# Fitting a minibinder to an ABM domain

An exposed β-sheet poses a mixed chemical problem: a binder must cover greasy side chains while finding partners for the polar groups it takes out of water. Our target, an ABM domain-containing protein from Actinomycetes, presents such a surface. The structures and binding effects here are all computed, and only experiments could confirm them.

Target sequence: MRATWLKVVPDQLSRSLEFYRSSVLPELEQLDGFCSASLMVDHPACRRAVACSTFDSMDAMARNRDRATELRSRRVRELGAEVIDVAEFELAIAHLRVPELV

Starting binder, an 89-residue minibinder: HGDDEELEAALRFIFAQIQNLFVMIQFAMARAAEEGDRELLEELRYYARELQDMWDELQENPDAAEEFRELFEEIIDLFRENGFIVIFA

Here is the predicted structure of the unmutated complex.
């Protein structure tokens, strides 16, 4: 899984959601090993979001990292968003129990 | 051969969705903690435990996949009831 925490511009919410559906998702679906994607936005504050993508393997995620980074940079430029953090991990849920995530 | 491969693909997809939900729960917990929303924090802890139990059960009993769909819908409803926008693909 690759997770990206974002600070978003609140008055761009509708544009950000449309851009995610029409541009970001289709490009994510072209990444090597793509499995699923999600976006969660803290509304009504609209200042924070988390975007996730999952892949078939850690190797596939490593192979697509450079392209995923380029896509992320384009999203930041297009929407004026700020990347707070990016994390890549393989979920072994026994190692990511809720107490460890909190 | 087709049935086994389809089951494995479905399970991998479910495990991927559980990963997404854990990150979403953590994200929602951060907002709830900042706002002092103890009721939401308690609901999020409950569902995090339910997800962990589901993950453990699916390791041994793939037939539990139908229970996951119900759990998934409950968690998404909780997010939307609490003002989060959620998109899946």
């Amino acid at each position: 899984m690759r997770a990206t925490w974002l600070k978003v511009v609140p008055d761009q919410l509708s544009r950000s959601l449309e851009f995610y559906r029409s541009s970001v998702l289709p490009e994510l679906e072209q990444l090597d090993g793509f499995c699923s994607a999600s976006l969660m936005v803290d509304h009504p504050a609209c200042r924070r979001a988390v975007a996730c993508s999952t892949f078939d393997s850690m190797d596939a995620m490593a192979r697509n990292r450079d392209r995923a980074t380029e896509l992320r940079s384009r999203r930041v430029r297009e929407l004026g968003a700020e990347v707070i953090d990016v994390a890549e991990f393989e979920l072994a849920i026994a190692h990511l129990r809720v107490p460890e995530l909190v | 051969h087709g049935d086994d491969e389809e089951l494995e693909a479905a399970l991998r997809f479910i495990f991927a969705q559980i990963q997404n939900l854990f990150v979403m729960i953590q994200f929602a917990m951060a907002r709830a903690a900042e706002e002092g929303d103890r009721e939401l924090l308690e609901e999020l802890r409950y569902y995090a435990r339910e997800l962990q139990d589901m993950w453990d059960e699916l390791q041994e009993n793939p037939d539990a996949a139908e229970e996951f769909r119900e759990l998934f819908e409950e968690i998404i409803d909780l997010f939307r009831e609490n003002g989060f926008i959620v998109i899946f693909a």

Each mutant carries replacements in the template, the best binder so far, and is compared with it.

## The first helix and the terminal strand

How would binding shift if the binder took on Gln17Lys/Asn20Phe/Val23Ala/Phe27Asn?

Prediction: It would likely weaken sharply, with no reliable pose. In the template, Asn20 hydrogen-bonds to target Ser36, Val23 covers target Met1 and Cys52, and Phe27 lies across target Met40 and Val50. Losing polar and nonpolar contacts together may be too costly.

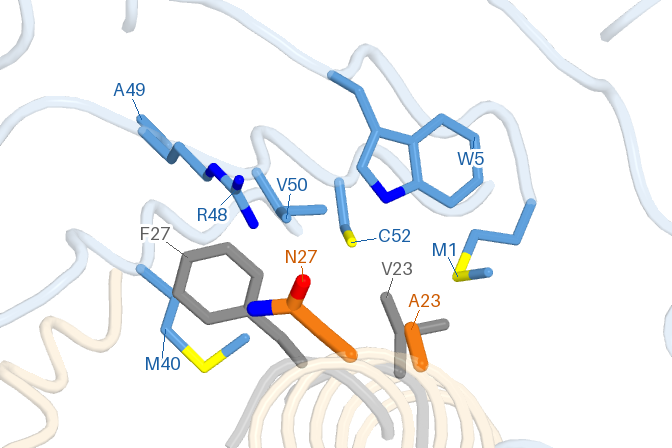
Phe27Asn and Val23Ala near target Met1, Met40, Val50 and Cys52, with old side chains gray, new ones orange and target residues blue. Dashes in these pictures mark polar contacts in a single prediction; a bond that most other predictions lack is treated as absent in the text.

Could you tell me whether Asn20Lys/Ile85Leu improves affinity?

Prediction: No, affinity drops steeply, and no convincing complex forms. Lysine may be too long for Asn20's bond to target Ser36. Ile85, which pairs backbones with target Val41, changes too, so the cause is unresolved.

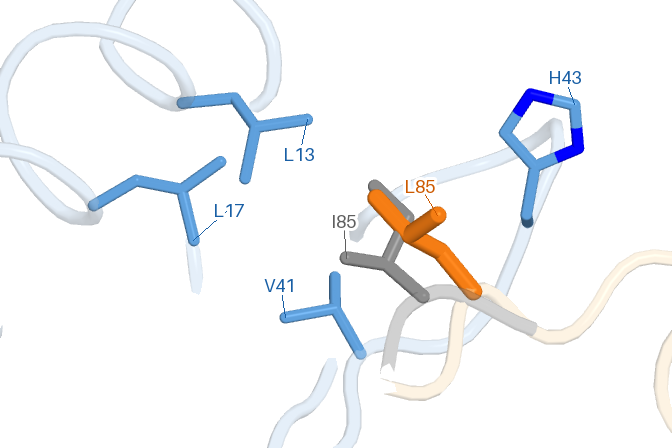
Ile85Leu beside target Leu13, Leu17 and Val41.

Could Arg31Gln/Phe79His boost binding?

Prediction: No, it likely reduces binding greatly, leaving the pose uncertain. Glutamine cannot keep Arg31's salt bridge to target Asp42, and histidine is a more polar cover than Phe79 for target Met40.

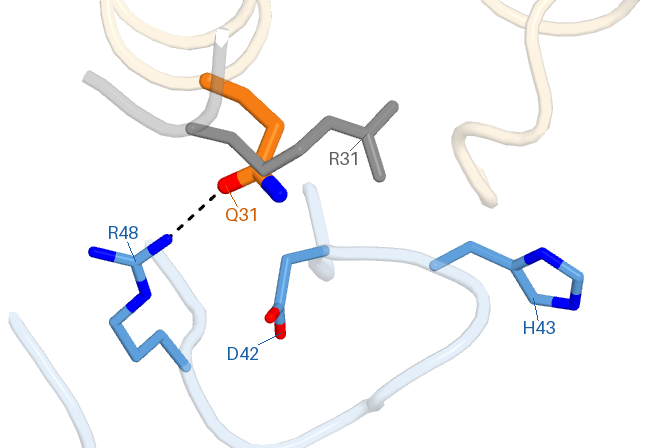
Arg31Gln near target Asp42, His43 and Arg48.

Does Gln19Tyr/Phe84Asn compromise recognition?

Prediction: Yes, severely, with no dependable pose. Gln19 rests on target Leu91, and Phe84 on target Met40 and Asp42. A small amide probably shields that methionine poorly, though tyrosine's bulk could also contribute.

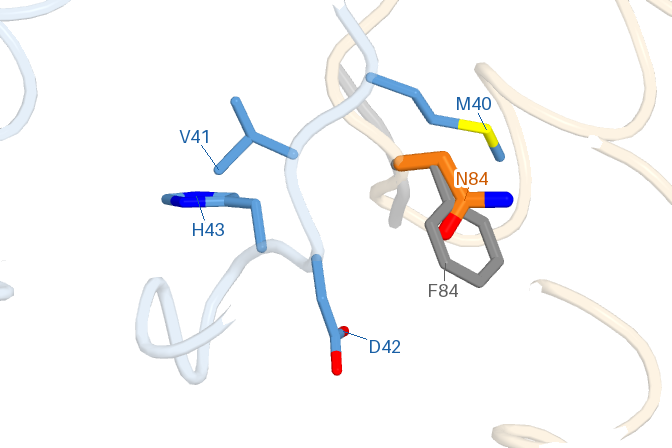
Phe84Asn, overlaid on the template's pose, near target Met40 and Asp42.

So if I introduce Val23Ala/Gln26Tyr, does binding go down?

Prediction: Yes, it drops. Ala23 still touches target Met1 but no longer reaches target Cys52, while neither residue at binder position 26 makes a lasting contact. Lost nonpolar packing is the likelier explanation.

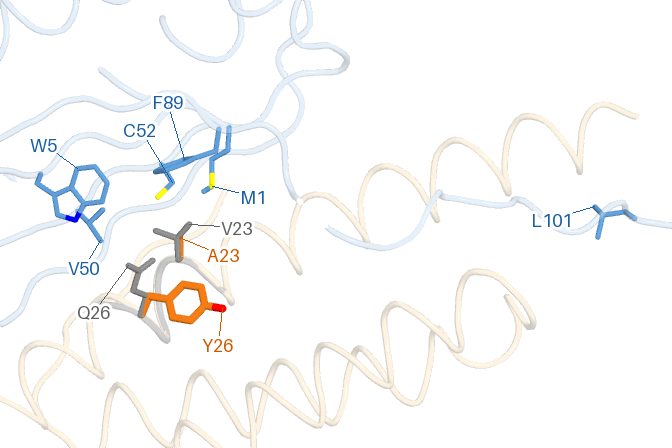
Val23Ala and Gln26Tyr with target Met1, Val50, Cys52 and Leu101.

What would you expect from Met29Lys/Glu34Leu/Phe84Trp/Ile85Gly?

Prediction: Expect much weaker binding and no settled pose. Leucine forfeits Glu34's salt bridge to target Arg48. Glycine removes the side chain that Ile85 lays on target Leu13 and Leu17, and may loosen the strand. The template remains the starting binder.

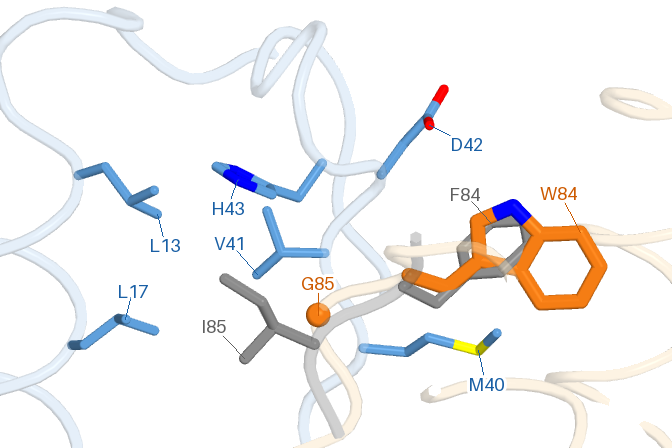
Ile85Gly and Phe84Trp, overlaid on the template's pose, near target Leu13, Leu17 and Met40.

## The helix face over the target's sheet

How would binding shift with Gln19Lys/Met24Leu?

Prediction: It would probably strengthen, and this mutant becomes the template. Lys19 keeps the contact with target Leu91, and Leu24 the one with target Met40. Binder Asn20 switches its hydrogen bond from target Ser36 to Ser38, and binder Phe22 gains target Leu96. The helix may sit better, though neither replacement can be credited alone.

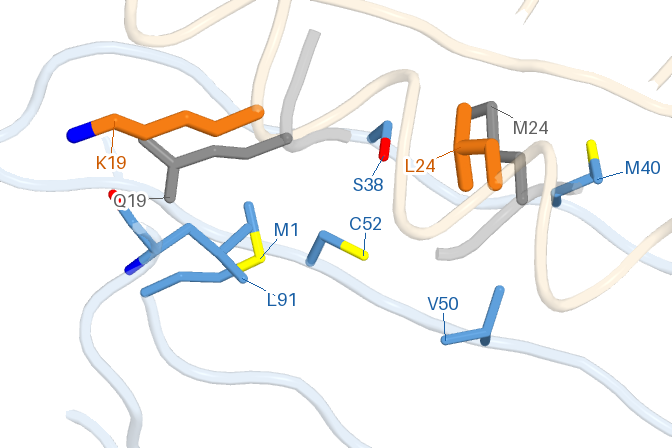
Met24Leu and Gln19Lys with target Ser38, Met40 and Leu91.

Would you tell me whether Phe13Tyr/Phe27Met improves affinity?

Prediction: No, affinity is about steady, and the template stays. Tyr13 touches target Ser36 instead of Cys35. Met27 trades target Trp5 for Val41 but still covers target Met40 and Val50, suggesting that a flexible nonpolar chain can stand in for the ring.

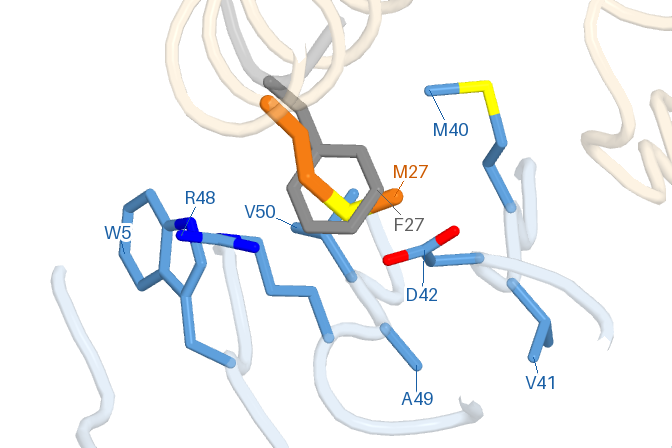
Phe27Met among target Trp5, Met40, Val41 and Val50.

Could Asn20Phe/Ala89Trp boost binding?

Prediction: No, binding likely falls a long way, with no trustworthy pose. Phenylalanine cannot supply Asn20's hydrogen bond to target Ser38. Tryptophan may also crowd the spot where Ala89 meets target Leu25 and pairs with target Ala37.

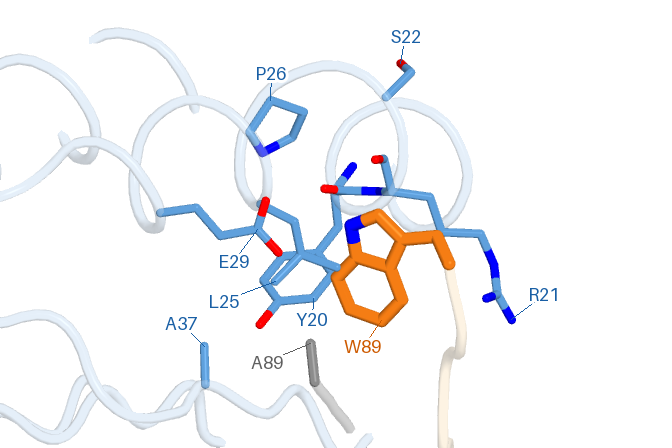
Ala89Trp, overlaid on the template's pose, near target Leu25 and Ala37.

Does Phe13Asn/Leu24Arg compromise recognition?

Prediction: Yes, badly, and the binder finds no clear placement. Phe13's ring leaves target Cys35, while arginine brings a charge to where Leu24 meets target Met40. Burying that charge is a plausible cost.

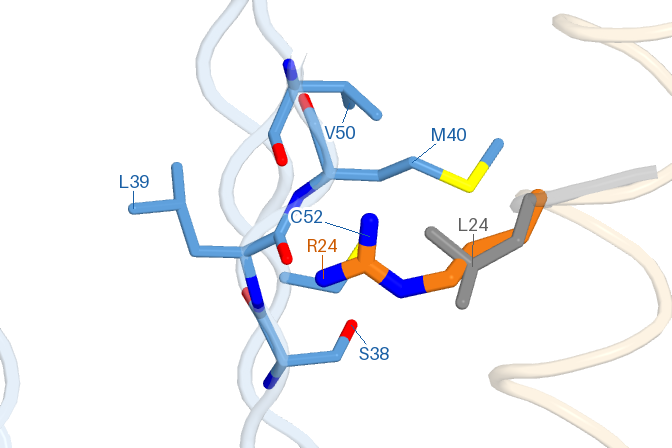
Leu24Arg, overlaid on the template's pose, near target Met40, Val50 and Cys52.

## The rim and the neighbouring core

If I introduce Glu34Gln/Ile85Leu, does binding go down?

Prediction: Yes, it drops heavily, without a reliable pose. Glu34 only grazes target Arg48 in this template, and leucine is as greasy as Ile85, which touches target Leu13, Leu17 and His43. The contacts do not explain so large a loss.

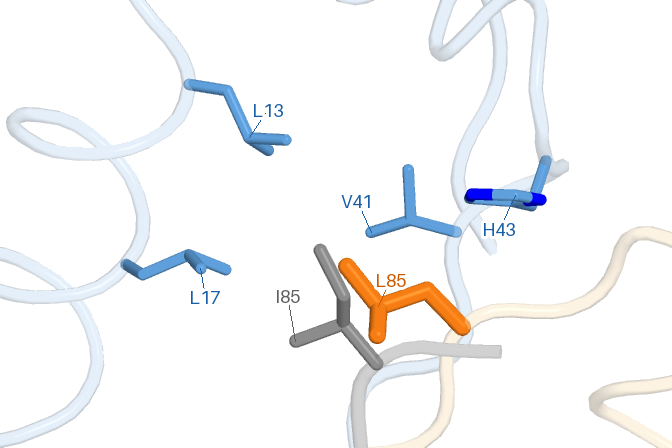
Ile85Leu near target Leu13, Leu17 and His43.

What should we expect from Phe13Val/Arg45Phe/Phe79Val/Phe84Val?

Prediction: Expect far weaker binding, with the pose in doubt. Binder Phe79 and Phe84 both cover target Met40, and valines probably fall short of it. Phe13's contact with target Cys35 and Arg45's with target Val98 are also at stake.

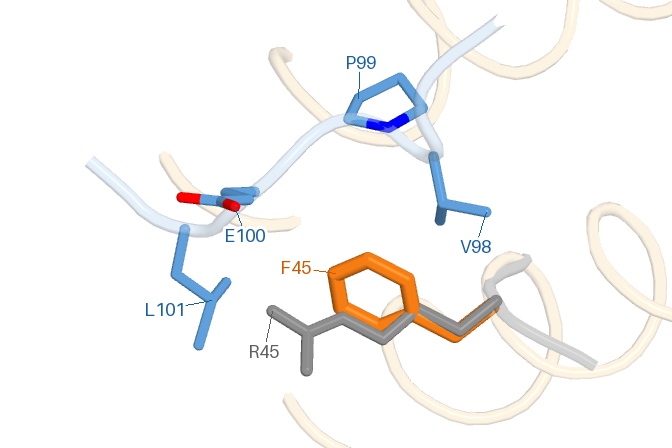
Arg45Phe, overlaid on the template's pose, near target Val98, Pro99 and Leu101.

How would binding shift with Phe13Lys/Ala16Gly/Phe27Trp/Arg49Glu?

Prediction: It would probably strengthen, so these replacements enter the template. Trp27 spreads over target Met40 and Val50, gaining Val41 and losing Trp5. Gly16 makes a backbone hydrogen bond to target Thr54, perhaps because the missing methyl allows a closer approach. Lys13 only brushes the target, Glu49 has no lasting contact, and binder Arg31 loses its salt bridge. The gain belongs to the combination.

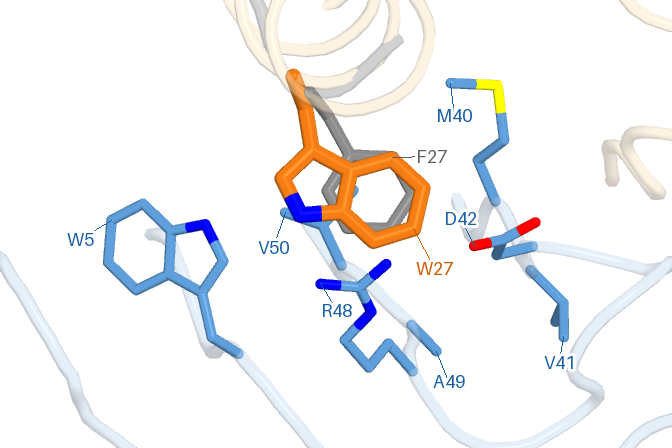
Phe27Trp among target Met40, Val41, Arg48 and Val50.

May I ask whether Trp55Phe/Phe88Ile improves affinity?

Prediction: No, affinity holds about level. Phe55 settles against target Ile93, which Trp55 only skims, and Ile88 keeps the contact with target Ser38. Both sites seem to accept smaller nonpolar groups, but the template stays.

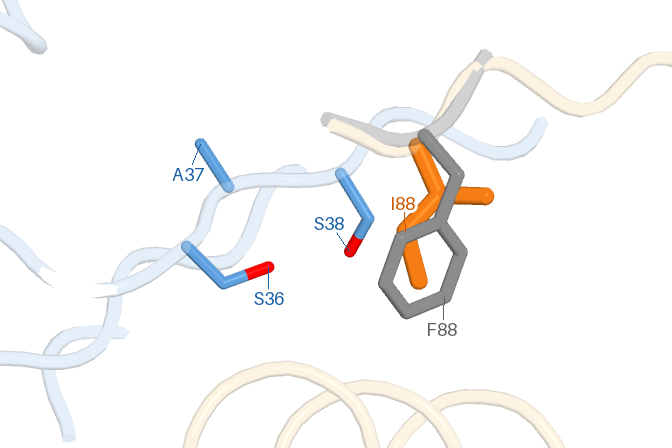
Phe88Ile beside target Ser36, Ala37 and Ser38.

Could Trp55Phe/Ile85Leu boost binding?

Prediction: No, binding likely stays level, and neither replacement is kept. Phe55 scarcely reaches target Ile93. Leu85 retains the backbone bond to target Val41 and touches target Leu13 instead of Leu17 and His43. Leucine is tolerated here, so its earlier showings may reflect its companion replacements or the older templates.

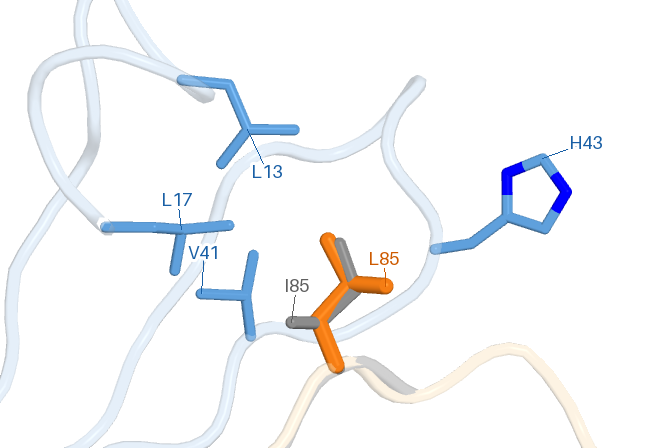
Ile85Leu with target Leu13, Leu17, Val41 and His43.

## The target's sheet and C-terminal tail

Does Val23Phe/Gln52Glu compromise recognition?

Prediction: No, recognition improves, and this mutant becomes the template. Phe23 keeps valine's contacts with target Met1, Cys52 and Phe89 and extends to Ala3, Trp5, Val50 and Leu91. Glu52 exchanges a hydrogen bond to the backbone of target Ala94 for packing along target Ile93 to His95. Fuller nonpolar coverage would fit the earlier loss with Ala23, although neither replacement is tested alone.

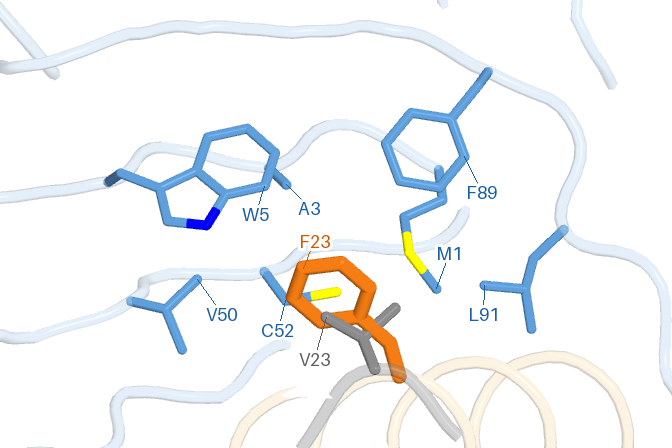
Val23Phe among target Met1, Trp5, Val50, Cys52 and Phe89.

And if I introduce Phe22Val/Glu52Gln/Val86Glu/Phe88Met, does binding go down?

Prediction: Yes, steeply, and no credible pose remains. Valine offers less than Phe22 to target Leu91, Ile93 and Leu96, while glutamate puts a charge where Val86 meets target Met40. Either could hurt, so the template is retained.

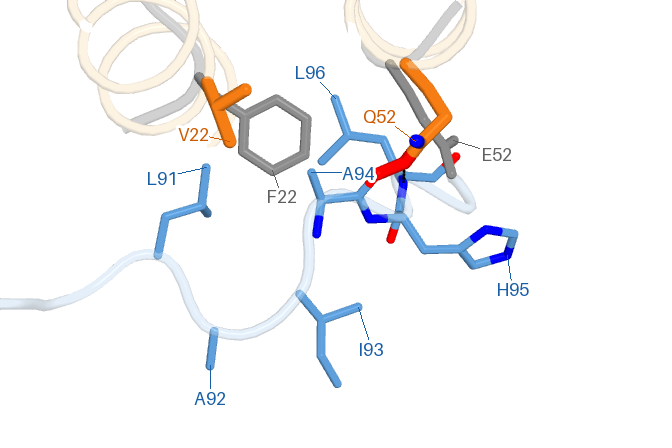
Glu52Gln and Phe22Val along target Leu91 to Leu96.

## What this target wants

The best design carries Phe13Lys/Ala16Gly/Gln19Lys/Val23Phe/Met24Leu/Phe27Trp/Arg49Glu/Gln52Glu. It is predicted to bind far better than the starting binder, with a confidently modelled interface.

Final sequence: HGDDEELEAALRKIFGQIKNLFFLIQWAMARAAEEGDRELLEELRYYAEELEDMWDELQENPDAAEEFRELFEEIIDLFRENGFIVIFA

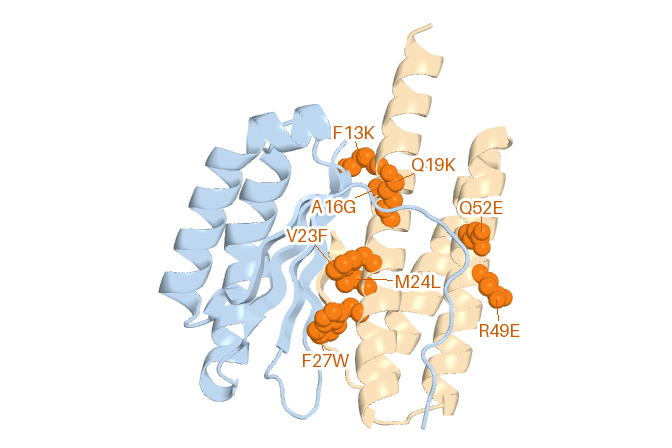
The final complex, with the target pale blue, the binder pale orange and side chains that differ from the start as orange spheres.

The predictions favor a nonpolar core on the binder's first helix: an aromatic ring at 23 over target Met1 and Cys52, a large hydrophobic side chain at 27 over target Val50, and Phe22 against the target's tail. Binder Leu24, Phe79, Phe84 and Val86 form a greasy cover for target Met40.

Beside this core, they favor compact binder residues that hydrogen-bond: Gly16 through its backbone to target Ser36 and Thr54, and Asn20 to target Ser36 and Ser38. Binder Ile85, Ile87 and Ala89 pair backbones with target Val41, Leu39 and Ala37 while presenting nonpolar side chains. At the rim, binder Arg12 and Glu34 form salt bridges to target Asp56 and Arg48.

Since every mutant combines replacements, the cautions are inferences. The predictions argue against charged, polar or undersized side chains around target Met40, shrinking binder position 22 or 23, replacing binder Asn20 with a long or bulky residue, and putting glycine at 85 or tryptophan at 89 in the binder's strand.